Client: My nanobody covers a helical face of phosphoheptose isomerase, where acidic side chains border a hydrophobic patch, and it reaches both ends of the target chain.

The target sequence is MSKIIYVDIDETICYYDEPLEDFNYALAKPNHEAIELMNEMYDLGNTIIYWTARGTITGIDWYDLTKSQFKEWGVKYHDLRMGKPAYDLFICDKTKRMDELV

The starting binder is EVQLVESGGGLVQPGGSLRLSCAASGFTISTNAMAWYRQAPGKGRELVAGIYSRHLEDYADSVKGRFTISRDNAKNTLYLQMNSLRPEDTAVYYCAAAIKEEGYYYSTLHWGQGTLVTVSS

Co-folded model of the target and the binder:
Amino acid sequence: MSKIIYVDIDETICYYDEPLEDFNYALAKPNHEAIELMNEMYDLGNTIIYWTARGTITGIDWYDLTKSQFKEWGVKYHDLRMGKPAYDLFICDKTKRMDELV
Amino acid sequence: EVQLVESGGGLVQPGGSLRLSCAASGFTISTNAMAWYRQAPGKGRELVAGIYSRHLEDYADSVKGRFTISRDNAKNTLYLQMNSLRPEDTAVYYCAAAIKEEGYYYSTLHWGQGTLVTVSS
Repeated sequence: MSKIIYVDIDETICYYDEPLEDFNYALAKPNHEAIELMNEMYDLGNTIIYWTARGTITGIDWYDLTKSQFKEWGVKYHDLRMGKPAYDLFICDKTKRMDELV
Repeated sequence: EVQLVESGGGLVQPGGSLRLSCAASGFTISTNAMAWYRQAPGKGRELVAGIYSRHLEDYADSVKGRFTISRDNAKNTLYLQMNSLRPEDTAVYYCAAAIKEEGYYYSTLHWGQGTLVTVSS
């Protein structure tokens, strides 16, 4: 059965060389290994939904930048959702860290 | 030319086992995502098991613990080991490959012709 998979963006399919200041997401660099895996999951028929806290704290709309990065990086997805809650820790029975997979 | 040829289907009693094979030619299975799908009579085709280019495996909940996907890169062959078979596993099983075009940004699914598995008393 195909799955519905929610995927974070920052530190999941992209990374930063320096600590991020002023939430400048334009500095994100693609993690090609992670993107390749997520695109494979997409290609095999899973539903891939990216869900990000970009802009949740600041109210700044990062949707267009994020969509442009996905086009540049070759990311396949069914939906891109903003408004993920900002949290320090997420405890759940249905989670994986990307570094467990790549 | 890409080809996927399944074999190993047949009639088996409930509780039995079968091993399906998918011989691939025209591409390298180790660098592409591969999967087994099945289609029961009157139903849509459903993903049963997938194996990704980094060896991650995933399974439909209905087959977890009973089916195992694997590949032999030297023989360029994908396998599905099916144990503890049930009548509801009766279906045509298809091998599929998501073959990358122009690197990993583009891929298309390629399908085998299918092999019938019948689980019946």

How does it sit there?

Consultant: The binder's A33, A35, Y52 and L56 cover the patch around target L37, M41 and L44. Binder R54 and K100 pair with the glutamates beside it, and binder D58 pairs with target K3. Numbering is sequential along each chain, not by an antibody scheme. Every structure and binding effect here is computed, not measured. All mutations are in the binder, and each mutant is compared with the template, the best design so far.

Client: Which way does binding move with Y59W?

Consultant: Downward, in the prediction. Binder Y59, in CDR2, only grazes target K3, yet tryptophan leaves the complex without a reliable pose. So faint a contact does not explain the loss.

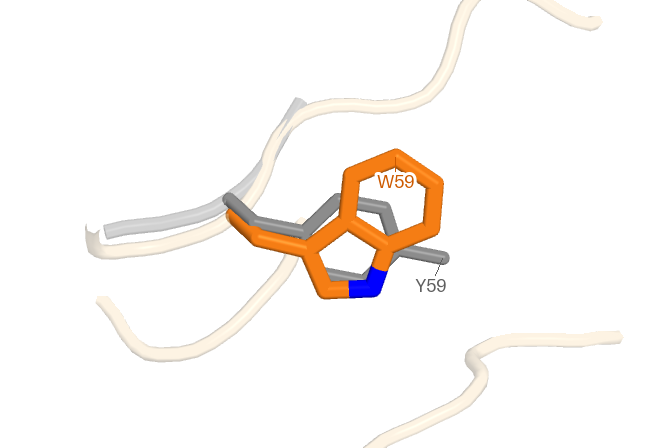
Y59W, with no target residue near enough to draw; close-ups show the old side chain in gray, the new in orange and target residues in blue. These views use one predicted model apiece and draw its polar contacts as dashes; some don't hold up in repeat predictions, and the text doesn't count them.

Client: What is your verdict on Y105H?

Consultant: Neutral; predicted binding is flat. This CDR3 tyrosine rests against target W73 and G74, whereas histidine just brushes target K76. That packing seems dispensable, but the template keeps its tyrosine.

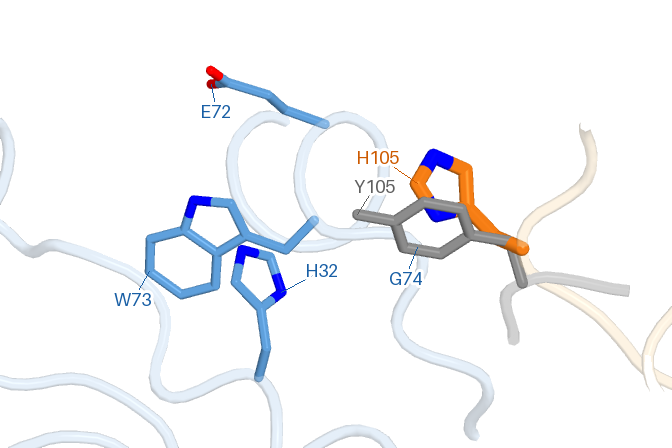
Y105H beside target H32, E72, W73 and G74.

Client: What do Y52I and R54H together do to affinity?

Consultant: They lower predicted affinity sharply. In CDR2, Y52 lies across target L37, E40, M41 and L44, while R54 forms salt bridges with target E33 and E36. The mutant cannot be placed with confidence. Isoleucine lacks the broad ring, and histidine is shorter than arginine and mostly uncharged, so either could be responsible.

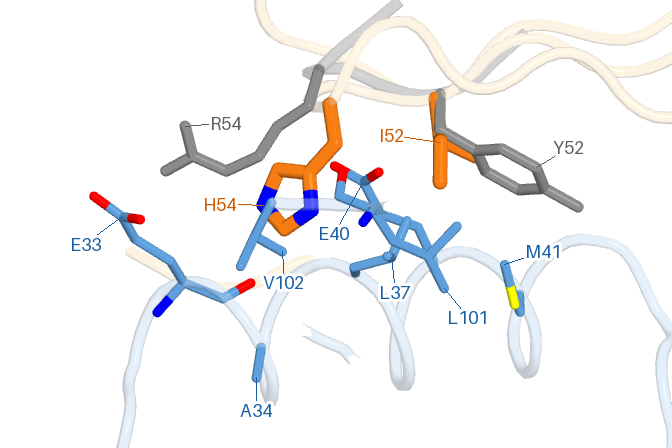
Y52I and R54H laid onto the template's pose, with target E33, A34, L37, E40, M41, L101 and V102.

Client: What is the effect of D58I with K100N?

Consultant: Negative, and strongly so in the model. Binder D58 pairs with target K3, and K100 in CDR3 with target E36 and E40. Both charges disappear, and no dependable pose emerges. The salt bridges probably matter, though their shares cannot be separated here.

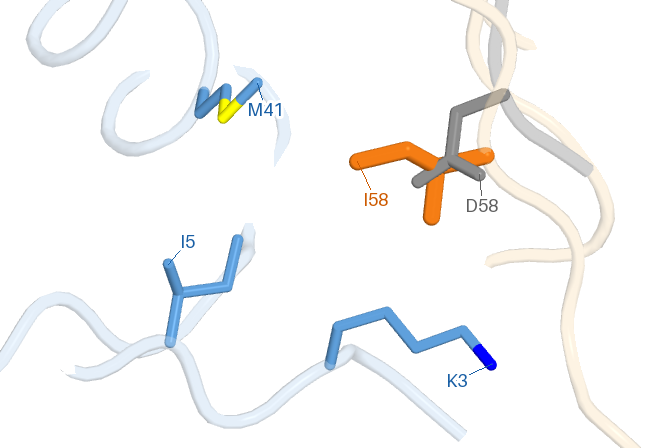
D58I beside target K3, I5 and M41.

Client: Is the binder worse or better than the template after G50E?

Consultant: It is predicted to bind worse. G50 in CDR2 lightly touches target L44, and the glutamate version has no trustworthy pose. A likely reason is that a long, charged side chain fits poorly against a leucine.

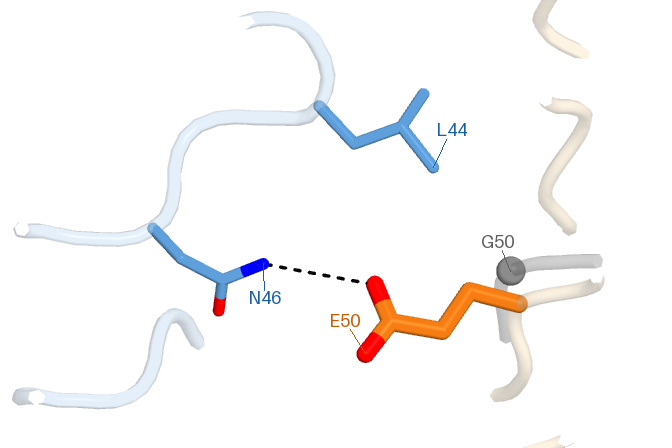
G50E beside target L44 and N46.

Client: Do A33Q and R54F improve the binder?

Consultant: It appears not; computed binding worsens greatly, and the pose is uncertain. A33 in CDR1 sits against target E40 and L44, where glutamine may lack room. Phenylalanine cannot reproduce binder R54's salt bridges to target E33 and E36. Neither mutation can be blamed alone.

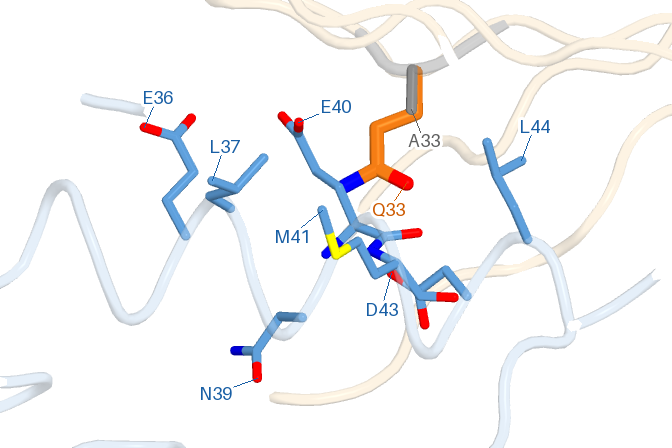
A33Q laid onto the template's pose, with target residues including L37, E40, D43 and L44.

Client: In which direction does Y105A move binding?

Consultant: In neither, by the prediction. Alanine gives up the contact with target W73 and G74 and merely skims target K76. Like histidine, it suggests that this ring contributes little. The starting design is still the template.

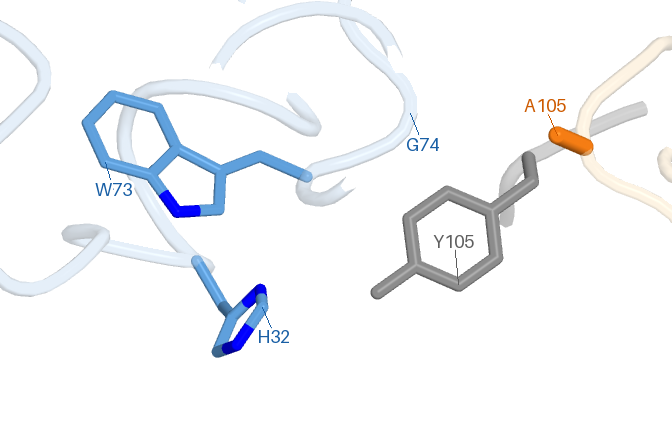
Y105A beside target H32, W73 and G74.

Client: How would you judge L56Y?

Consultant: Favourable; predicted binding goes up, and this mutant becomes the template. The CDR2 leucine touches target L37 and L101, while tyrosine keeps L101 and reaches target M41 and K96. The larger ring plausibly covers more of this mostly nonpolar surface. Elsewhere, binder Y105 gains a backbone hydrogen bond to target K76, and binder R54 loses its salt bridge to target E33.

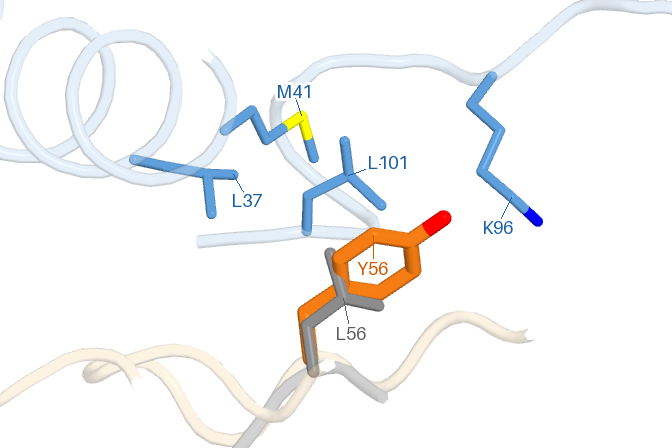
L56Y beside target L37, M41, K96 and L101.

Client: What happens to affinity with A33Y and S53F?

Consultant: Modelled affinity falls steeply. Binder A33 fits against target E40 and L44, and S53 in CDR2 hydrogen-bonds to that same E40 through backbone and side chain. With the aromatics there is no convincing pose. They probably crowd a close approach to the helix, and phenylalanine also removes the serine hydroxyl, but the separate effects are unknown.

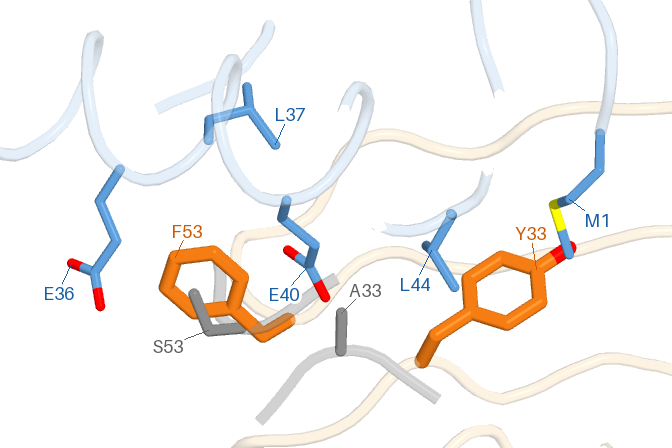
S53F and A33Y with target M1, E36, L37, E40 and L44.

Client: Briefly, what is the effect of R54N?

Consultant: Positive in the prediction, so it is carried forward. Arginine lies against target E33 and forms a salt bridge with target E36. Asparagine instead hydrogen-bonds to the backbone of target L101, while binder Y105 loses its bond to target K76. A short polar side chain may suit this spot because an exposed salt bridge competes with water and ties down a long, flexible arginine.

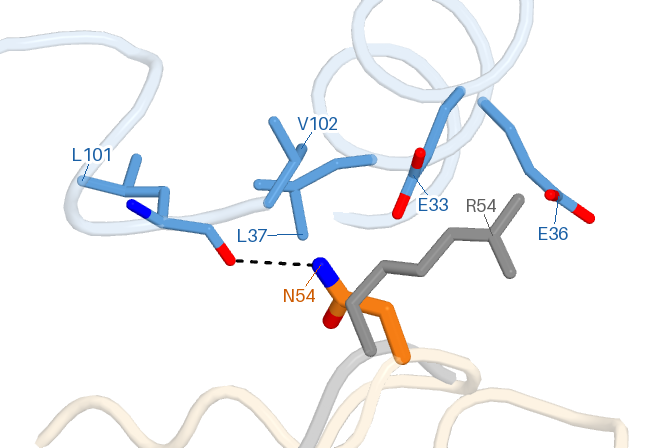
R54N beside target E33, E36, L37, L101 and V102.

Client: Is the binder any worse, or any better, with I29V and E101D?

Consultant: No, it is expected to bind about the same, and the template stands. Binder I29 in CDR1 and E101 in CDR3 make no lasting contact with the target, and neither do their shorter replacements.

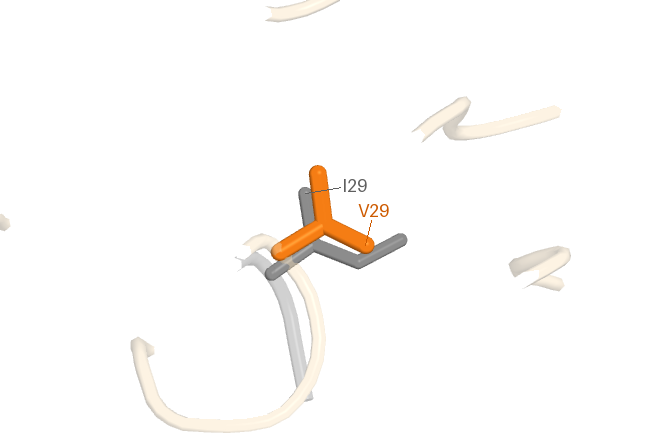
I29V, with no target residue near enough to draw.

Client: Is N54Y an improvement?

Consultant: It appears not; predicted binding worsens. Tyrosine gives up the bond to the backbone of target L101, leans on target E33 and V102, and hydrogen-bonds to target E36. Binder Y52 also gains a hydrogen bond to target N46, and binder Y56 and D58 settle against target K96 and K3 respectively. Added contacts need not mean a better design: the lost backbone bond may be worth more.

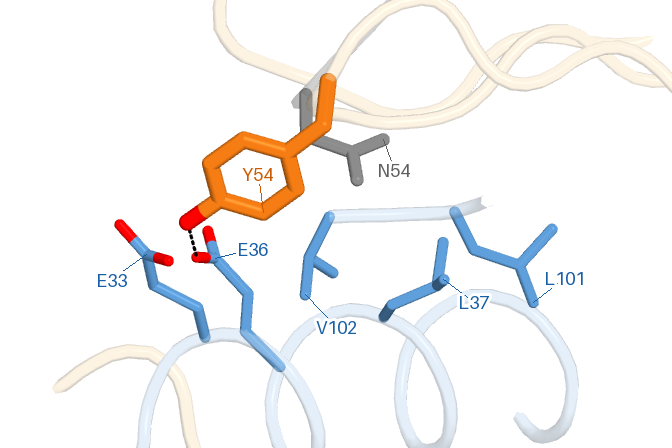
N54Y beside target E33, E36, L37, L101 and V102.

Client: Where does D58R take binding?

Consultant: Far downward, in the model. Aspartate forms a salt bridge with target K3, whereas the arginine mutant finds no reliable pose. Reversing the charge probably turns attraction into repulsion, and the extra bulk may add to the trouble. This single mutation shows that position 58 matters in its own right.

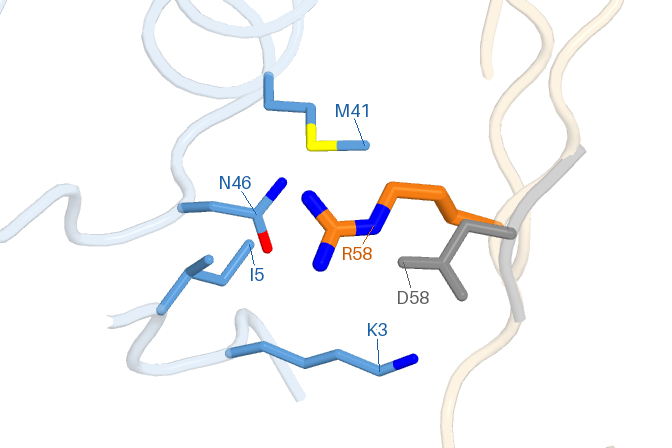
D58R laid onto the template's pose, with target K3, I5, M41 and N46.

Client: What verdict does L109P get?

Consultant: Unfavourable; computed binding goes down. L109 in CDR3 has glancing contact with target D43 and L44, and proline retains only the former. Binder S107 also loses its hydrogen bond to target D43. Proline restricts the backbone, so it may disturb how the loop presents that serine.

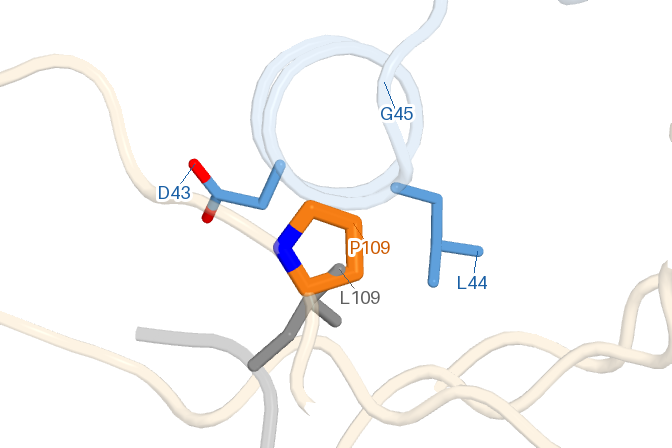
L109P beside target D43, L44 and G45.

Client: What do N54S and D58A do to affinity?

Consultant: They are predicted to lower it. Serine preserves the bond to the backbone of target L101 and adds contact with target V102. Alanine loses the salt bridge to target K3, which pairs with binder D61 instead. I suspect D58A, with D61 an incomplete substitute, although neither mutation appears alone.

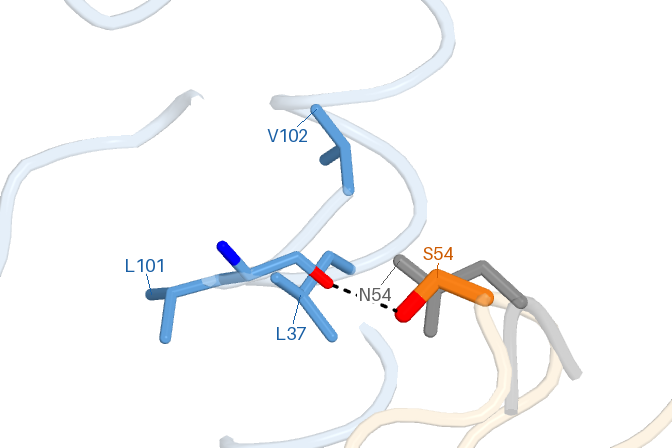
N54S beside target L37, L101 and V102.

Client: Can you sum up Y104R with Y106T?

Consultant: Neutral, as modelled, so neither is kept. In this template, Y104 in CDR3 has no stable target contact, while arginine hydrogen-bonds to target H32. Binder position 106 grazes target K76 either way. Binder Y105 regains its backbone bond to K76, but binder S107 loses its packing against target D43. These shifts may cancel or simply count for little.

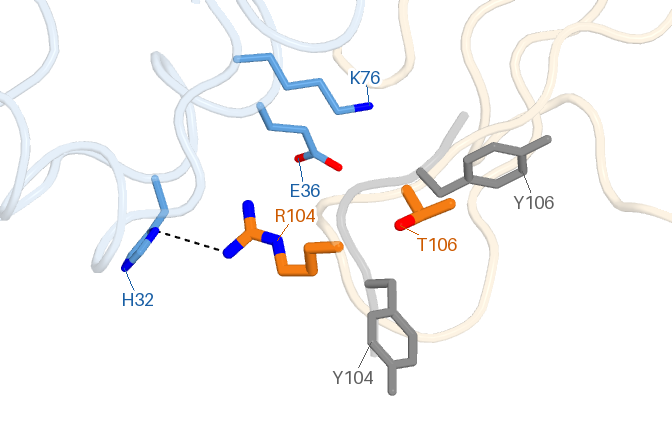
Y104R and Y106T with target H32, E36 and K76, the old binder laid onto the new pose.

Client: With H55G and E102D, does it bind worse or better than the template?

Consultant: It is predicted to bind better, and both mutations join the template. Neither binder position 55 in CDR2 nor 102 in CDR3 holds a steady contact before or after, so contacts do not explain the gain. Glycine might ease the turn between binder N54 and Y56, but that is conjecture, and E102D could equally contribute.

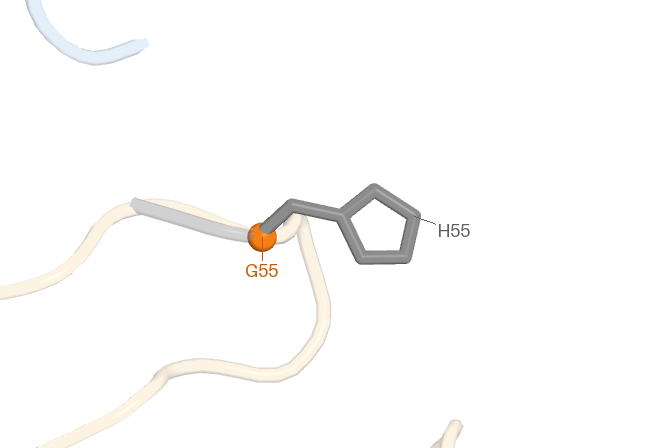
H55G, with no target residue near enough to draw.

Client: Is the binder improved by I29V with N54R?

Consultant: It appears not; modelled binding weakens. Binder position 29 still makes no steady contact. Arginine trades the bond to the backbone of target L101 for packing and a salt bridge with target E33. N54R is the likelier cause, since it undoes an earlier gain and I29V has already appeared in a neutral pair.

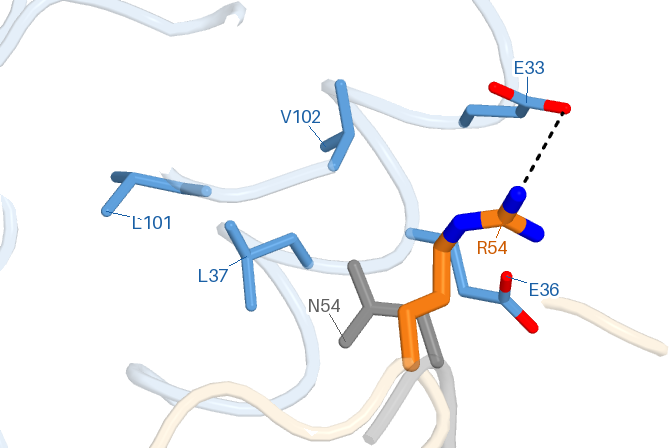
N54R beside target E33, E36, L37, L101 and V102.

Client: Which design comes out best overall?

Consultant: The one carrying R54N, H55G, L56Y and E102D. It is predicted to bind far better than the starting design, and its interface is modelled with confidence.

Its sequence is EVQLVESGGGLVQPGGSLRLSCAASGFTISTNAMAWYRQAPGKGRELVAGIYSNGYEDYADSVKGRFTISRDNAKNTLYLQMNSLRPEDTAVYYCAAAIKEDGYYYSTLHWGQGTLVTVSS

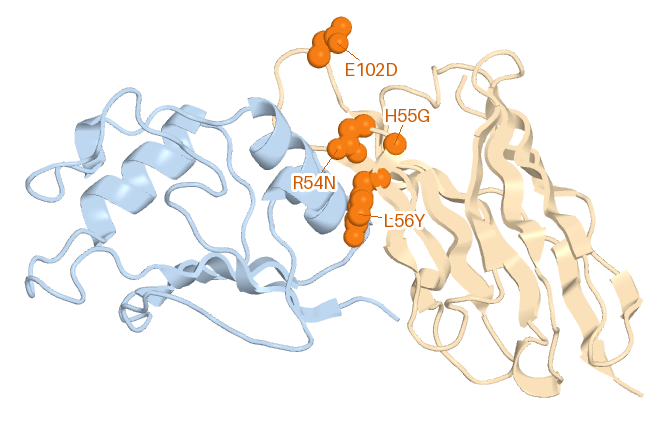
The whole final complex, with the target in pale blue, the binder in pale orange and the side chains that differ from the start as orange spheres.

Client: So what does this target want from a binder?

Consultant: The predictions favour aromatic cover for the hydrophobic patch, supplied by CDR2. In the final design, binder Y52 spans target L37, E40, M41 and L44, and binder Y56 meets target L37, M41 and L101. Small binder residues, A33, A35, G50 and S53, seem to let the helix come close, with the serine bonding to target E40. At binder position 54 they favour a short polar side chain, asparagine, reaching the backbone of target L101.

Around that core they favour complementary charges: binder D58 opposite target K3, and binder K100 opposite target E36 and E40. Binder S107 adds a hydrogen bond to target D43, and framework residues Y37 and L47 bond to the target backbone at L44 and M1. Those positions and A35 are never varied, while the case for binder A33, Y52, S53 and K100 rests on paired mutations.

The predictions argue against bulk near the helix, arginine or tyrosine at binder position 54, removing or reversing the charge at 58, tryptophan at 59 and proline at 109. The binder's side chains at 104 to 106 look tolerant, with little gained or lost from the replacements tried.